# A minibinder against a helical face of a Coq4 family protein

This site on a Coq4 family protein from Sphingomonadales poses a problem of mixed chemistry. Its helices present leucines, alanines and a glycine beside tyrosines, a histidine and positively charged side chains, so a binder meets greasy and polar surface close together. All structures here are computed, and each change in binding is a prediction that no measurement has confirmed.

Target sequence: MSGQGDELRAAEPYLPSILDDHDALSHMQKGSIADAYVRFMEGEGLSAAGLVAESEKLGRPKYGDLMEWYGFRQRDTHDLLHVLTGYGRDALGEQCVLLFTHGQSPSAGHLLLGYAGAANIKKQVKSAAPVYRAVREAHRLGKACPPIAEMSIRELLAMDLLQVRKQFGIAEHRWYRECHRIWQAEGIDPYDLLAKAQ

Starting binder: MDSRRELRRLVRKLYKAVIEAKDNDFNKEDFRELAEIVEQLSKYMGDEDKYLDFVELVMELVTGDFKKISEKEFFSKVKDFLFE

In silico complex, binder last:
């Protein structure tokens, strides 16, 4: 890890420079992770640099060491995880990505945030949907998936999305899909769960 | 400090943090405090599924549709996770 980490840090010191270069990413193969990532980010109006800017408003000190650098990669790949896993930006999908991330790199903060989000969905939405099963599944899938932050993100972006999902076992989120199916059957829009009714 | 005594101290601390977080609609400071206590308690749970069931309970008490509970009721709910 340490030797590979130093080589990776030298090659990819700052992920937003790779992730936000949509011109370069758009020239990659149709069906690649890069292709899907650009469509996702442009469709949502997001950027990796925007996430960094929001994170830096917290004023956290910067140490410049290898562990901090890995932490930045975990932060910077959050939206990439939506693309890789197929968890959407809906309320449940966000919690599933947090729990997937906890599975990749254990963090009490991500664990509590994800379960708090699931509990809030249960509070706000009267439904039979098993939201806790979905976030627990996401955690399990995150543990089983190879550690994304330790990979070359440039090389990963060039790979075929469906093939990577199969190889990494990260598109098997049965309970997330079941929650969406149940909500749709109940007349609830999964992408509008927490819209307030007065 | 005796492990059982420390565990009971942490559980009482958790109860107070849960009640405070629920009263304050789970703000950022309540989150940090809960995360620290939960992380300390994780050392006393050897079974991950049991730990995750515990986290689920805690977060449901803080954020879900569960009414505010007494300390006695809280201890009753958590004892099977921690005192075996």
């Amino acid at each position: 890890m340490s030797g590979q980490g130093d080589e990776l840090r030298a090659a990819e010191p700052y992920l937003p420079s790779i992730l936000d270069d949509h011109d370069a990413l758009s020239h990659m193969q149709k069906g690649s992770i890069a292709d899907a990532y650009v469509r996702f980010m442009e469709g949502e109006g997001l950027s990796a640099a925007g996430l960094v800017a929001e994170s830096e408003k917290l004023g956290r000190p910067k140490y410049g060491d290898l562990m901090e650098w890995y932490g930045f990669r975990q932060r910077d790949t959050h939206d990439l995880l939506h693309v890789l896993t197929g968890y959407g930006r809906d309320a449940l999908g966000e919690q599933c990505v947090l729990l997937f991330t906890h599975g990749q790199s254990p963090s009490a903060g991500h664990l509590l945030l994800g379960y708090a989000g699931a509990a809030n969905i249960k509070k706000q939405v009267k439904s039979a949907a098993p939201v806790y099963r979905a976030v627990r599944e996401a955690h399990r899938l995150g543990k089983a998936c190879p550690p994304i932050a330790e990979m070359s993100i440039r090389e990963l972006l060039a790979m075929d999305l469906l093939q990577v999902r199969k190889q990494f076992g990260i598109a098997e989120h049965r309970w997330y899909r079941e929650c969406h199916r149940i909500w749709q059957a109940e007349g609830i829009d999964p992408y509008d769960l927490l819209a307030k009714a007065q | 400090m005796d492990s059982r005594r420390e565990l009971r101290r942490l559980v009482r601390k958790l109860y107070k943090a849960v009640i405070e977080a629920k009263d304050n609609d789970f703000n950022k400071e309540d989150f940090r405090e809960l995360a620290e206590i939960v992380e300390q308690l994780s050392k006393y749970m050897g079974d991950e599924d049991k730990y995750l069931d515990f986290v689920e309970l805690v977060m449901e008490l803080v954020t879900g549709d569960f009414k505010k509970i007494s300390e006695k009721e809280f201890f009753s709910k958590v004892k099977d996770f921690l005192f075996e």

On the binder's helix 2, F31, A35 and V38 cover target A108, G109, L112 and L113. On helix 3, Y51, L52, V55 and M59 lie along target L111, L112, Y115 and A116. Binder E48 pairs with target K143, binder D53 and E56 pair with target R136, and binder E60 hydrogen-bonds to target Y132.

All mutations are in the binder. Each trial is compared with the reference, the best design up to that point.

## Helix 3 and the surface around target R136

Trial 1 tries L52F and V55F; binding drops sharply, per the model. F52 keeps the leucine's contacts with target Y115 and R136 and adds H139, while F55 stays on Y115 but leaves L111. Helix 2 also loses contacts with target G109, L112 and L113, suggesting that the bulkier rings disturb how the binder sits.

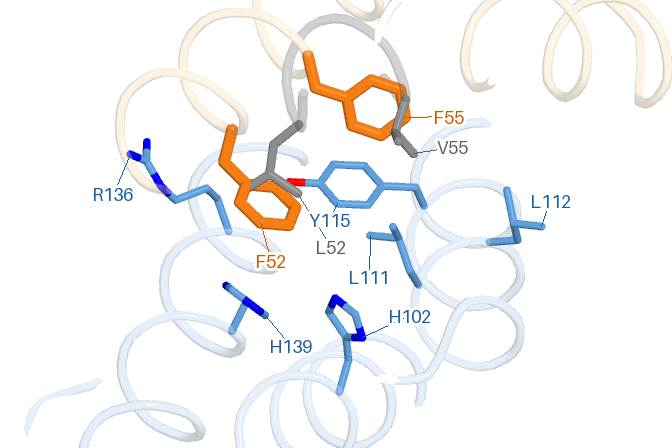
L52F and V55F with target H102, L111, L112, Y115, R136 and H139, showing old side chains in gray, new ones in orange and target residues in blue. Throughout, dashed lines are the polar contacts of just the one model drawn; the text counts only contacts that most of the models share.

In trial 2, predicted binding after E48R and E60A is far worse than that of the reference. The variant cannot be placed reliably, so its contacts are unknown. Plausibly, arginine repels target K143 where glutamate formed a salt bridge, and alanine cannot supply the hydrogen bond to target Y132.

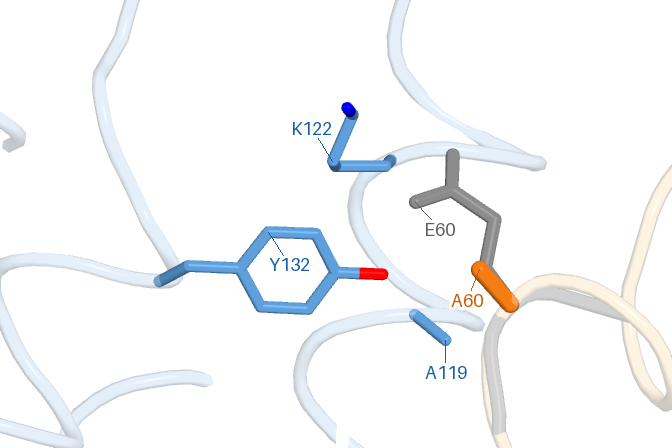
E60A, laid onto the earlier design's pose, with target A119, K122 and Y132.

Per the model, D53K and D65W in trial 3 move binding far downward. The salt bridge from position 53 to target R136 becomes a glancing contact between like charges, and binder L52 loses its hold on that arginine. Loop residue D65 only grazed target K123, and the tryptophan finds no lasting partner.

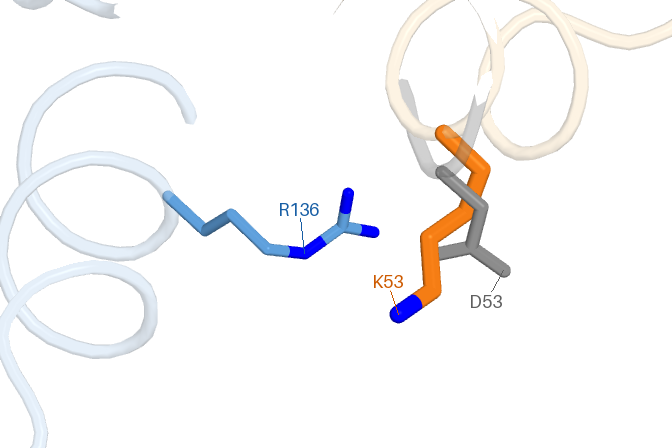
D53K beside target R136.

In trial 4, E48R and E60L are predicted to reduce binding greatly. No dependable bound structure emerges. Leucine offers more surface than alanine but likewise cannot hydrogen-bond to target Y132. Because E48R again removes the partner of target K143, the effect of position 60 cannot be separated out.

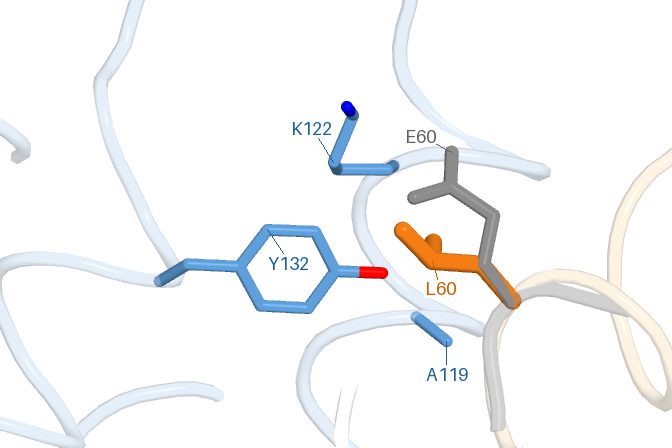
E60L, laid onto the earlier design's pose, with target A119, K122 and Y132.

Trial 5 tries D49N and L52K; modelled binding falls steeply. D49 only brushed target R136, whereas L52 rested against both Y115 and R136. The variant's placement is uncertain, but a lysine would probably be unwelcome beside that arginine.

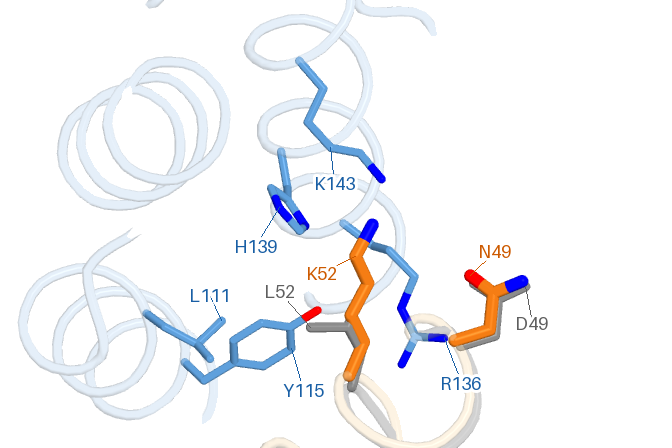
L52K and D49N, laid onto the earlier design's pose, with target L111, Y115, R136, H139 and K143.

In trial 6, computed binding after K28F and D53E is much worse than that of the reference. K28 scarcely reached target L58, and F28 makes no consistent contact. E53 keeps the negative charge yet loses the salt bridge to target R136, which also parts from binder L52. Side-chain length may therefore matter as well as charge. New contacts from binder E48 to target H139 and K143 do not compensate.

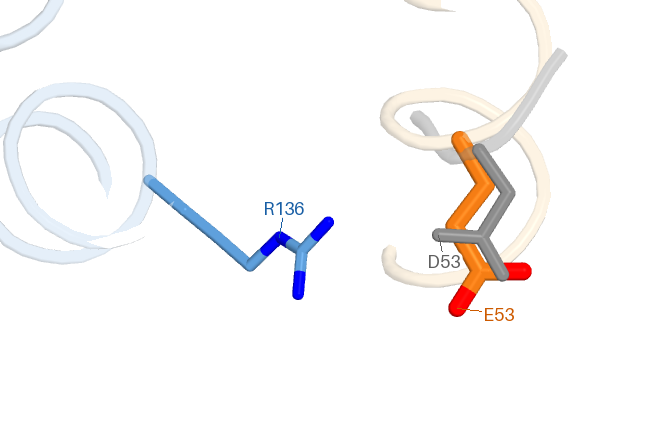
D53E beside target R136.

Per the model, E48S and L52V in trial 7 send binding far downward. Serine holds target K143 by a hydrogen bond in place of a salt bridge. Valine keeps target Y115 but exchanges R136 for H139, and binder V38 leaves target L112. Weaker charge pairing and altered packing could both contribute.

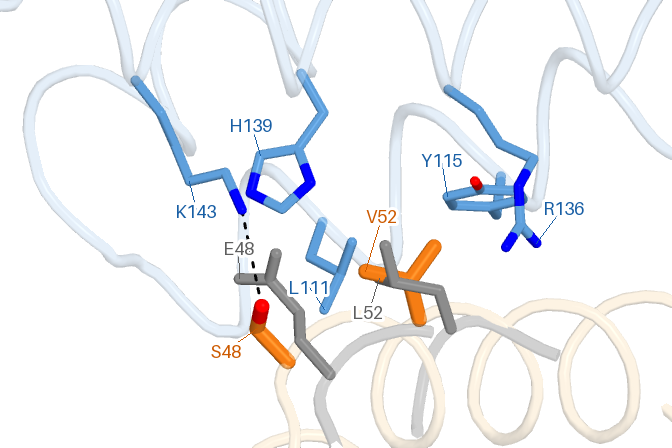
L52V and E48S with target L111, Y115, R136, H139 and K143.

In trial 8, L52N and E60F greatly reduce predicted binding. The leucine against target Y115 and R136 becomes a smaller amide, and the hydrogen-bond partner of target Y132 becomes a nonpolar ring. Without a trustworthy pose, contacts cannot settle the cause. The starting design remains the reference.

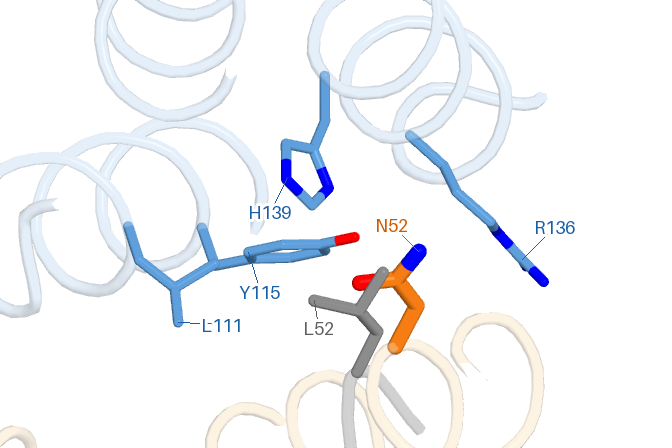
L52N with target L111, Y115, R136 and H139.

## The nonpolar stretch from target A108 to A116

Trial 9 tries M59A and T63F; binding rises, per the model. M59 spanned target L112, Y115 and A116, while alanine touches only Y115. F63 settles on target A116, where threonine merely skimmed A116, A119, N120 and K123. Binder L34 and V55 now reach target L112, and binder L52 reaches L111. The small target alanine may leave room for a ring while the shorter residue 59 lets neighbours close in. Both mutations carry forward.

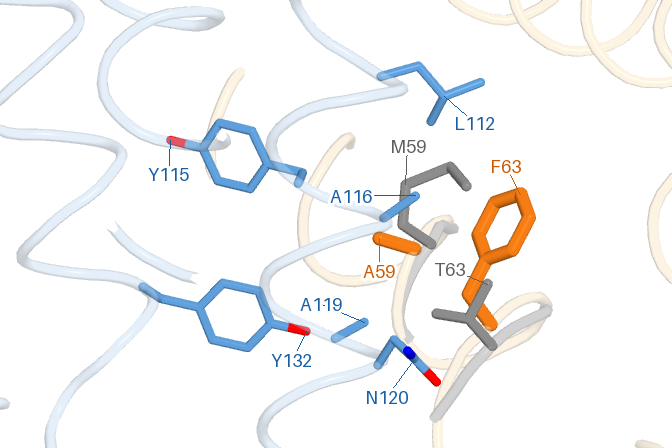
M59A and T63F with target L112, Y115, A116, A119, N120 and Y132.

In trial 10, predicted binding after A35V and K43P is better than that of the reference. Alanine touched only target A108, while valine also covers G109 and L112, a reasonable fit over a glycine. Binder E48 gains packing against target K143, but binder F31 leaves G109 and binder E60 loses its packing against Y132. Position 43 has no stable target contact before or after, though proline could act through the backbone. Neither mutation can be credited alone, and both enter the reference.

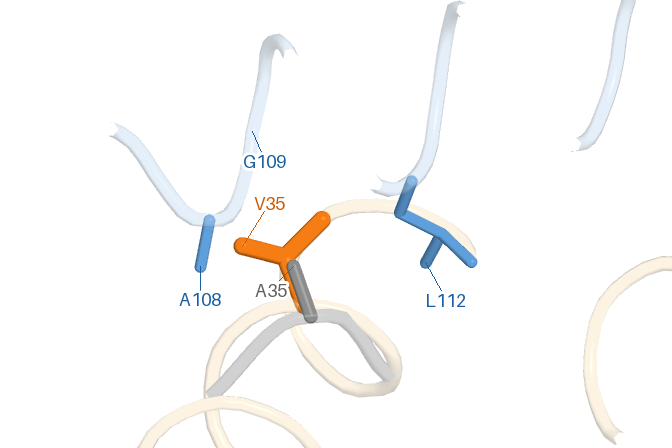
A35V with target A108, G109 and L112.

Per the model, V35I and A59M in trial 11 move binding downward. Isoleucine keeps target G109 and L112 but loses A108, and methionine regains L112 and A116. Binder F26, V38 and E60 add packing, while binder D65 loses the contact it has with target K123 in the reference. Contacts alone do not explain the decline; the larger side chains may fit less comfortably.

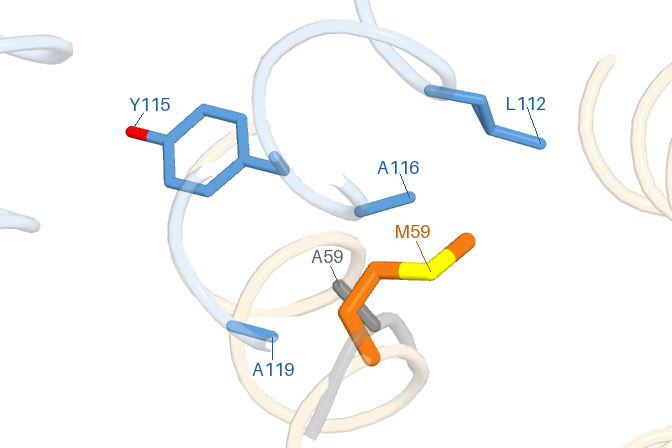
A59M with target L112, Y115, A116 and A119.

## Polar and aromatic positions on helices 2 and 3

In trial 12, L52E and D53Q leave predicted binding about unchanged. In the reference, L52 lies against target L111, R136 and H139. Glutamate instead nestles against Y115 and H139 and hydrogen-bonds to both. Q53 loses the salt bridge to target R136, and binder E60 loses its bridge to target K122. The new hydrogen bonds may offset those losses. Neither mutation is kept.

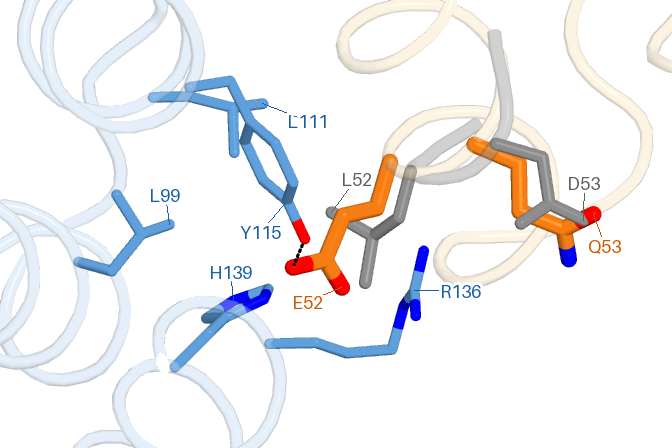
L52E and D53Q with target L99, L111, Y115, R136 and H139.

Trial 13 tries V35T and F63Y; modelled binding holds roughly steady. Tyrosine covers target A116 as phenylalanine did. Threonine keeps target A108 but gives up G109 and L112, which cautions against attributing the gain in trial 10 to those contacts. The reference stays as it is.

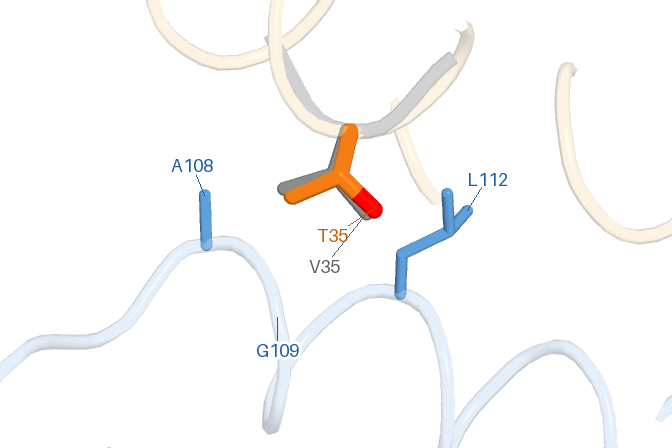
V35T with target A108, G109 and L112.

In trial 14, predicted binding after F31R and Y51F is far worse than that of the reference. R31 keeps target L113 but loses L112, while F51 retains the tyrosine's contact with L111. Binder V55 and D65 lose target L112 and K123, respectively, although binder F26, E60 and F63 gain packing. A charge on the leucine patch seems the likelier cause, but the missing hydroxyl is not tested alone.

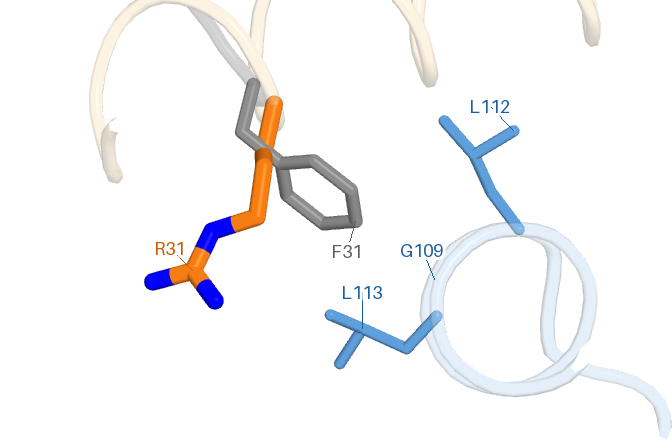
F31R with target G109, L112 and L113.

## The target's flanking lysines

Per the model, E48R and D65P in trial 15 move binding sharply downward. E48 lay against target H139 and formed a salt bridge with K143, whereas arginine brings a positive charge close to that lysine. Proline keeps target K123 and adds K122, though it removes another negative charge. Binder F31 and E60 gain packing. Repulsion at position 48 is a likely explanation, consistent with trials 2 and 4.

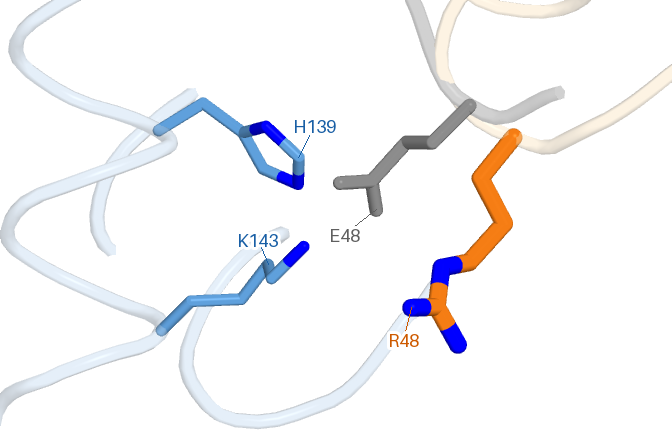
E48R with target H139 and K143.

## The whole interface

The best design is that of trial 10, carrying A35V, K43P, M59A and T63F. It is predicted to bind far better than the start, and its interface is modelled with confidence.

Final binder: MDSRRELRRLVRKLYKAVIEAKDNDFNKEDFRELVEIVEQLSPYMGDEDKYLDFVELVAELVFGDFKKISEKEFFSKVKDFLFE

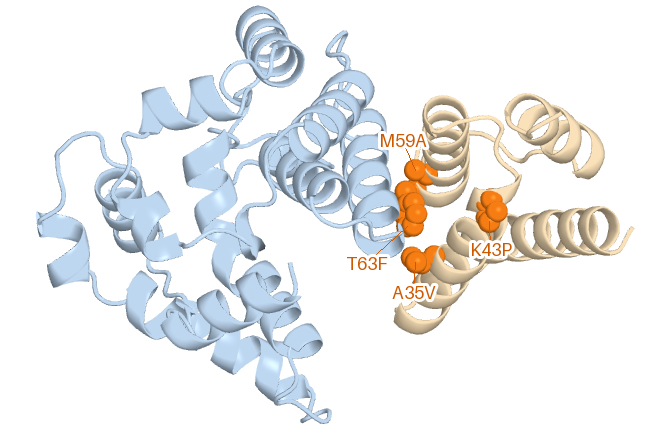
The final complex, with the target in pale blue, the binder in pale orange and side chains that differ from the start as orange spheres.

The predictions favor a nonpolar centre flanked by acids, though paired mutations make each positional preference an inference. Binder F31, L34, V35, Y51, L52 and V55 cover the surface around target L111 and L112. A small residue at 59 is favored together with an aromatic ring at 63 over target A116, and threonine at 35 with tyrosine at 63 is tolerated. Around this centre, binder E48 pairs with target K143, D53 and E56 with target R136, and E60 with target K122 and Y132. Leucine and aspartate suit positions 52 and 53, with glutamate and glutamine together a comparable alternative.

The predictions disfavor designs with positive charge at binder positions 31, 48, 52 or 53, phenylalanines at both 52 and 55, or larger side chains at both 35 and 59. Even conservative mutations such as D53E and L52V call for care, since each appears in a variant predicted to bind far worse.